Side-chain swaps in a minibinder against a cyanobacterial heme-binding protein

The binder covers a surface made of a helical face and neighbouring loops on a heme-binding protein from Cyanophyceae. Exposed aromatic rings and small residues lie there among polar and charged groups. The binder has 65 residues and forms two helices joined by a loop. All structures and binding effects described here are computed, and none is an experimental finding.

Target sequence: MSQTEEPKYSVLQSYDDIEIRQYEPKIVAETVIQTERDRANKAAFSILAAYIFGENTSVKKIAMTAPVTQSQPSEKIAMTAPVIQQEAGENIATSAWAVQFVMPSEYTLATLPKPKDSRITIKEVPSNKVAAIRFSGLAGDEQLQENEAKLSAFLARQGIETKGKAIYAFYDSPFILPAFRHNEVMLELK

Starting binder, which serves as the first lead: EKSILEKYEEMQREMQKLKRKLYKKYEEREEKGDQDDDPEIEELRKEFIKKFDDLWDLWEELEKQ

This is the structural model for those sequences.
Amino acid sequence: MSQTEEPKYSVLQSYDDIEIRQYEPKIVAETVIQTERDRANKAAFSILAAYIFGENTSVKKIAMTAPVTQSQPSEKIAMTAPVIQQEAGENIATSAWAVQFVMPSEYTLATLPKPKDSRITIKEVPSNKVAAIRFSGLAGDEQLQENEAKLSAFLARQGIETKGKAIYAFYDSPFILPAFRHNEVMLELK
Amino acid sequence: EKSILEKYEEMQREMQKLKRKLYKKYEEREEKGDQDDDPEIEELRKEFIKKFDDLWDLWEELEKQ
């Protein structure tokens, strides 16, 4: 039984380790770091983790008697899975990577606490269709590239067009025991 | 002596303990009806984030093997 919320989707088709999914809309907290993938991951993860563990200002209604000059309350946000990574921008001079935490479905744009770190953007991601290939083990560049190639080849054989860059999803964050690794490469469908 | 994986798992368990302490402090705040953060919440958050940075370094070392 999973203790960690995941984005909601329905499976449209299933082929071994590959699924075609229809994702419901979601809200993400995103930060974009201009550096190579590994360094961007560490920096972005620390920034986003701080946000969900209280580097924020709650927007919840407070008592009418609360002093205006007191510190604003913070709020913890439950961790979800997966953590999403995607190369940012097209043909920029430097490598940049977007990293996203998916916000729990109980939140709306209006109810999410405001980030204190200006590097975080809260945004809606609309419903979309996604092909995903699941793989186990550690997810270094080689494993990501191998699985992306497998997914791309499968979609080409099916005559299915994709858009955008590959999306990497890591279900085993440092907050989750690493006894079994769950990673995915995703391609958004046209 | 300890493998990188063993070090990672041990540090992850320490982080889980810190997370539980932090969650308990938020629960206590809600039970008391306090509107300000307990200073210990900020201290625990900082400690947790520091441990997270260290854990990330171990995770990257695992992925390079």

Every swap is in the binder, and each trial is made from the current lead and compared with it.

Trial 1. With Y to L at position 26, R to Q at 29 and E to M at 60, predicted affinity is lower. In the first helix, binder Y26 lies against target S74, E75 and K76 and hydrogen-bonds to S74, whose backbone also accepts a bond from binder R29. Binder E60 has no lasting partner. The variant cannot be placed reliably, perhaps because its hold on this loop is loosened, and it is dropped.

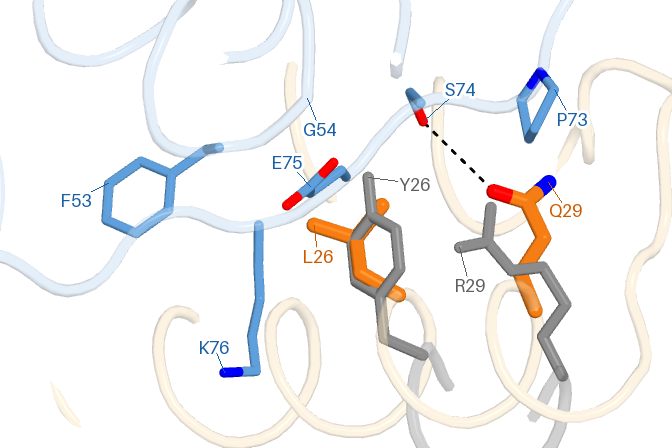
Y to L at position 26 and R to Q at 29 near target S74, E75 and K76, with old side chains gray, new ones orange and target residues blue. The close-ups each come from a single predicted structure, whose polar contacts are dashed; a bond that most other predictions lack is treated as absent in the text.

Trial 2. Swapping D to N at position 36 and E to Q at 47 is predicted to strengthen binding. Binder loop residue 36 rests on target Q70 before and after, while 47 stays off the interface. Elsewhere, binder W56 gains target F175, but several contacts go, including the salt bridge from binder R45 to target E55. Both swaps remove a negative charge, though the contacts offer no clear explanation. Both are kept.

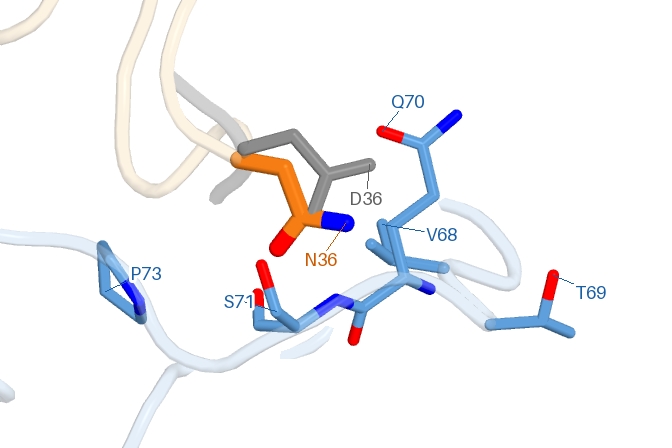
D to N at position 36, with target Q70 and its neighbours.

Trial 3. R to F at position 29, N to E at 36 and W to F at 56 make a much poorer predicted binder. Phenylalanine cannot supply the hydrogen bond from binder R29, glutamate restores a charge near target Q70, and a smaller ring replaces binder W56 against target N41, K42, F45, P174 and F175. No dependable complex emerges to separate these effects, and the lead stands.

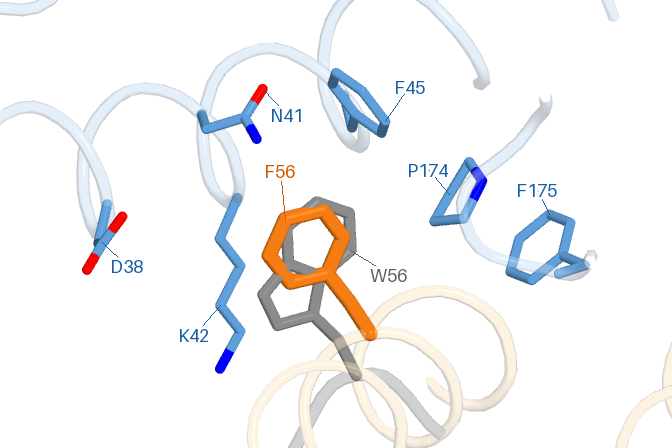
W to F at position 56, with target K42, F45, P174 and F175.

Trial 4. After K to W at position 19, F to W at 52 and D to K at 57, predicted binding is far weaker. In the lead, binder K19 touches target F53, binder F52 sits against target F45 and F175, and binder D57 pairs with target K42. The variant's placement is uncertain, but the tryptophans may crowd the interface, and lysine would face a like charge. None is kept.

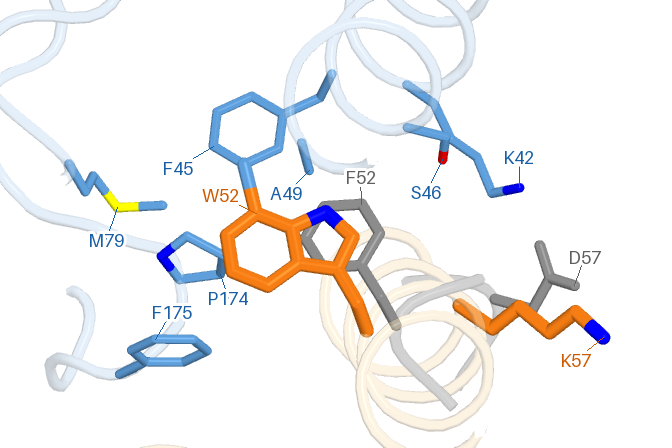
F to W at position 52 and D to K at 57, with target K42, F45 and F175.

Trial 5. The combination of R to E at position 29 and F to L at 52 is much less likely to bind, by the model, and is set aside. Glutamate cannot donate a hydrogen bond to the backbone of target S74, and leucine may not reach as far toward target F45 and F175. With no trustworthy pose, either could be responsible.

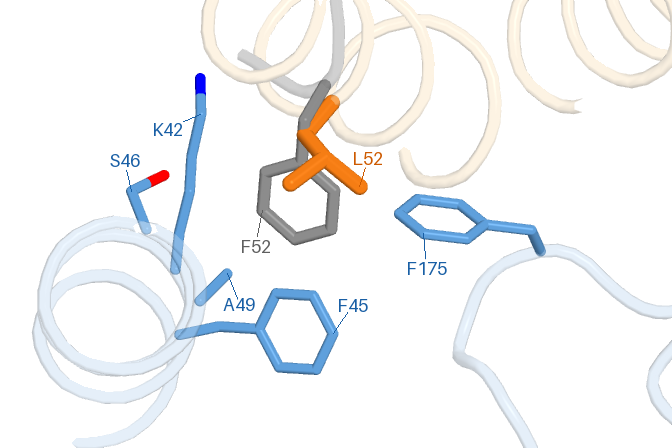
F to L at position 52, with target F45 and F175.

Trial 6. With L to E at position 5, Y to H at 8, G to P at 33 and D to E at 38, predicted affinity is higher. At the start of the second helix, the longer binder E38 reaches target P73 and hydrogen-bonds to the side chain and backbone of target S74, taking over from binder D37. Binder H8 only grazes target F175, where tyrosine had packed and bonded, and positions 5 and 33 make no regular contact. Glutamate's reach may help, but is not tested alone. All four carry forward.

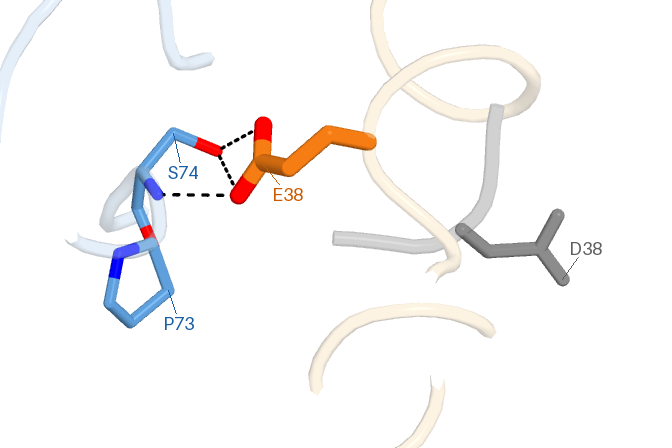
D to E at position 38, with target P73 and S74.

Trial 7. Swapping E to R at position 38 and F to K at 52 is predicted to weaken binding sharply. Arginine replaces the carboxylate bonded to target S74, and lysine brings a charge to the nonpolar rings of target F45 and F175, where it is probably costly to bury. No convincing pose results, and the lead is unchanged.

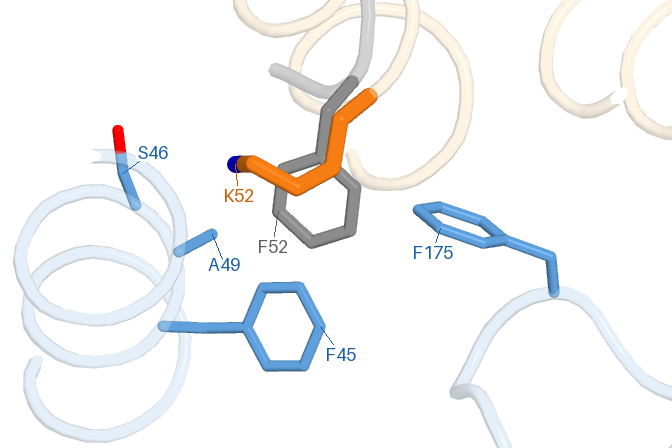
F to K at position 52, with target F45 and F175.

Trial 8. I to F at position 41 and L to E at 55 give far lower predicted affinity. Binder position 41 loses its faint contact with target F53 and S74. Position 55 still meets target F175, but with an acid likely ill suited to the ring. Binder R45 also comes close to the like charge of target K116, and binder D53 loses target K42. Both swaps are discarded.

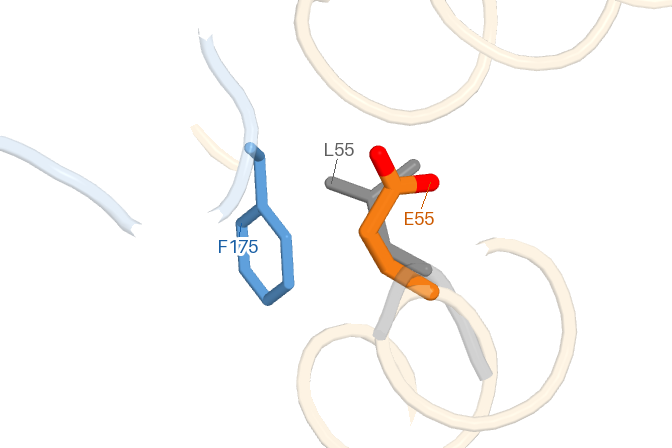
L to E at position 55, with target F175.

Trial 9. Predicted binding for R to A at position 20, D to A at 53 and W to F at 56 is weaker. Binder position 20 is out of contact throughout. Alanine at 53 gives up the hydrogen bond to target S46 and hardly reaches target K42, a plausible cost. Binder F56 keeps most of the tryptophan's neighbours, exchanging target N41 for F45. The lead stays.

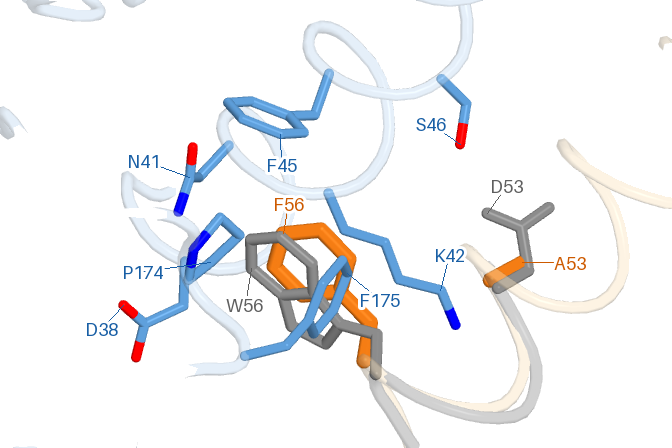
W to F at position 56 and D to A at 53, with target K42, F45, S46 and P174.

Trial 10. R to A at position 29, E to S at 38 and L to Y at 55 yield a far poorer predicted binder. The first two shorten side chains that bond to target S74, and the third adds bulk against target F175. Any of these could matter, since the model finds no reliable arrangement. The variant is dropped.

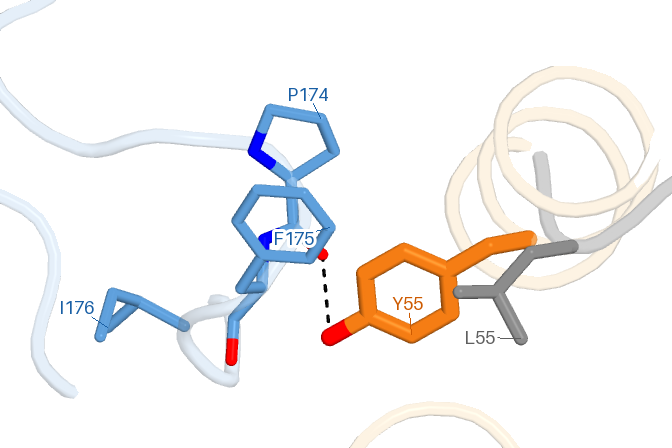
L to Y at position 55, with target P174, F175 and I176.

Trial 11. With Y to F at position 26, R to Q at 29 and F to M at 52, predicted affinity is about the same. Binder F26 loses target S74 but retains E75 and K76 and adds F53 and G54. Binder Q29 preserves the backbone bond to target S74, and binder D37 takes back the role of E38. Flexible binder M52 covers target F45, A49 and F175. Because glutamine is tolerated here, loss of the ring at 26 becomes a likelier cause in trial 1. The current lead is retained.

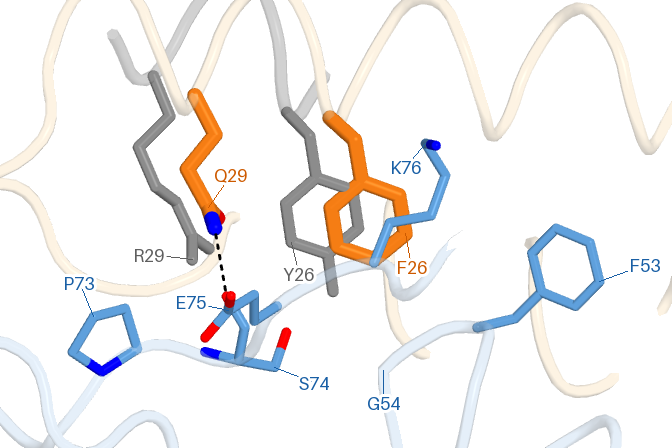
Y to F at position 26 and R to Q at 29, with target F53, S74, E75 and K76.

Trial 12. K to E at position 21, E to A at 27 and F to L at 48 produce a better predicted binder. The first two have no settled target contacts. Binder L48 meets target F53 as phenylalanine did, while binder F52 gains target A49 and F53 and binder M15 loses target F175. The smaller leucine may let its neighbour settle more closely, though the credit cannot be divided. This becomes the current lead.

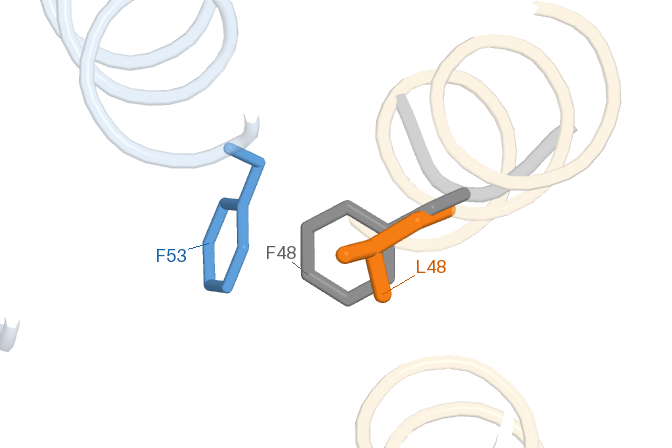
F to L at position 48, with target F53.

Trial 13. Following Y to K at position 26 and D to I at 34, predicted binding is much weaker. Lysine removes the ring lying along target S74 to K76 and could be repelled by K76. Binder loop residue D34 has no regular partner, though isoleucine might alter the loop's shape. The pose is too uncertain to decide, and neither swap is kept.

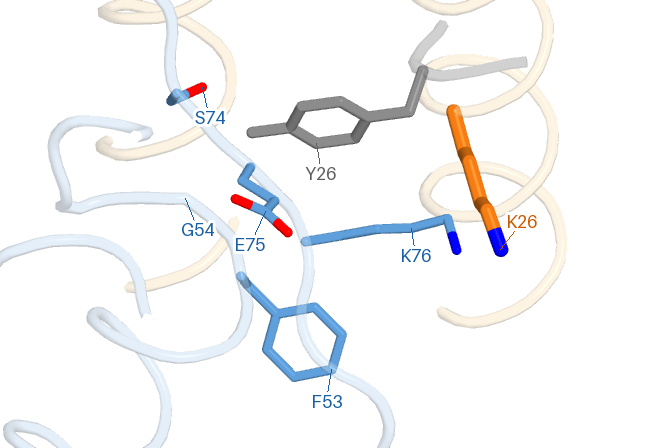
Y to K at position 26, with the variant overlaid on the earlier design's pose beside target S74, E75 and K76.

Trial 14. The variant with L to T at position 22 and L to F at 55 is far less likely to bind, by the model. In the lead, these binder leucines cover target F53 and F175, respectively. Threonine offers less nonpolar surface, and phenylalanine, like tyrosine earlier, may be too bulky. No credible complex is found, so the leucines stay.

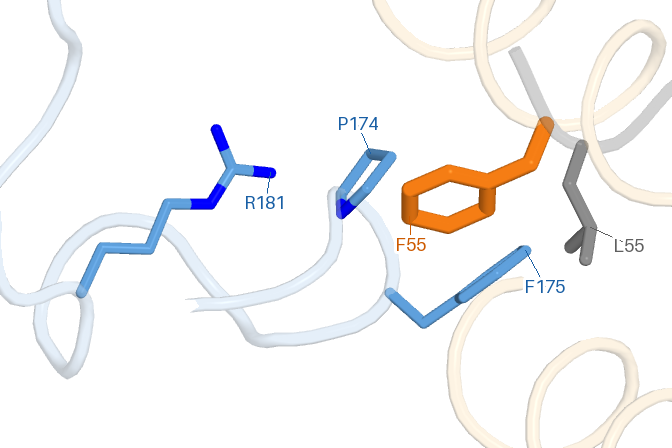
L to F at position 55, with target P174 and F175.

Trial 15. Swapping Y to D at position 23 and W to D at 59 is predicted to strengthen binding. Binder Y23 had rested on target F53 and K76, whereas aspartate forms a salt bridge with K76. Binder W59 had covered target F175 to P178 and bonded to the P174 backbone, whereas aspartate pairs with target R181. Binder H8 now bonds to that backbone and joins binder E5 against target L177, while binder W56 loses target F175. Charge pairing and repacking apparently outweigh the lost rings, and both swaps are adopted.

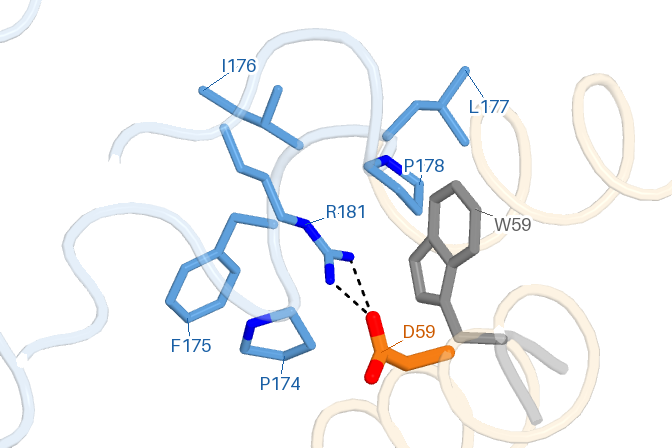
W to D at position 59, with target P174 to P178 and R181.

Trial 16. With S to T at position 3, M to I at 11 and W to F at 56, predicted affinity is higher. Binder positions 3 and 11 remain clear of the target. Binder F56 holds target K42, F45 and P174 but releases N41 and S173, so the contacts do not explain the gain. Its setbacks in trials 3 and 9 may reflect the accompanying swaps or the earlier lead. All three are carried forward.

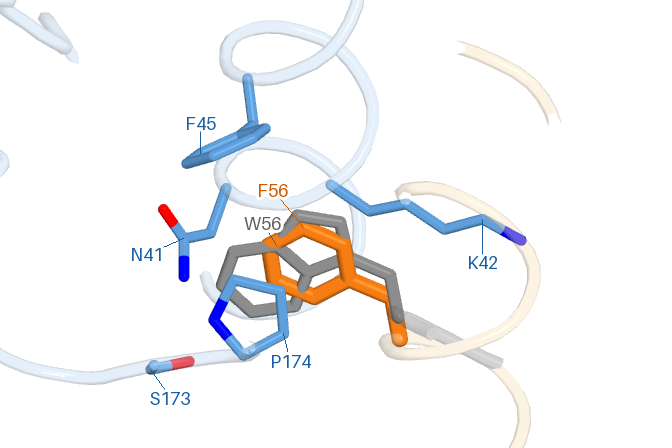
W to F at position 56, with target N41, K42, F45, S173 and P174.

Trial 17. Q to K at position 35, I to L at 49 and E to K at 60 leave predicted binding essentially unchanged. Binder position 35 stays free. Binder L49 keeps target A49 and A50 but loses S46, as does the hydrogen bond from binder D53. Binder K60 gains a salt bridge with target D38, possibly offsetting those losses. The swaps are not adopted.

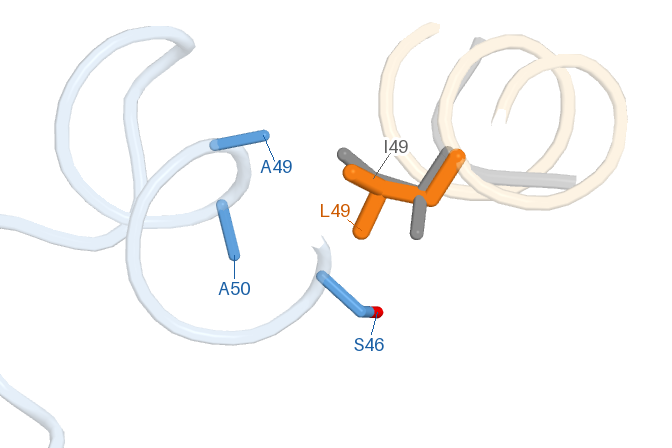
I to L at position 49, with target S46, A49 and A50.

The best design comes from trial 16 and includes the swaps from trials 2, 6, 12 and 15. It is a far better predicted binder than the start, with a confidently modelled interface.

Final binder: EKTIEEKHEEIQREMQKLKRELDKKYAEREEKPDQNDEPEIEELRKQLIKKFDDLFDLDEELEKQ

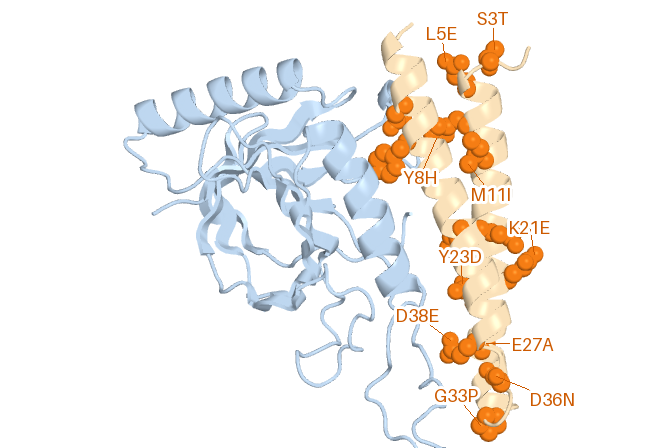
The final complex, with the target pale blue, the binder pale orange and side chains that differ from the start shown as orange spheres.

Because the swaps come in groups, preferences at single positions remain inferences. The predictions favor a nonpolar centre over target F45, A49, F53, P174 and F175. This means leucine at binder positions 22, 48 and 55, isoleucine or leucine at 49, phenylalanine or possibly methionine at 52, and phenylalanine at 56. At the target's S74 loop, they favor an aromatic ring at binder position 26, a hydrogen-bond donor at 29 and an acid at 37 or 38. Binder H8 and Q12 bond to the backbone of target P174 and F175.

Around the rim, the predictions favor aspartates, with binder D23 facing target K76, D53 facing S46 and K42, D57 facing K42, and D59 facing R181. They argue against charges or larger rings at binder positions 52 and 55, loss of the ring at 26, and positive charges opposite the target's lysines.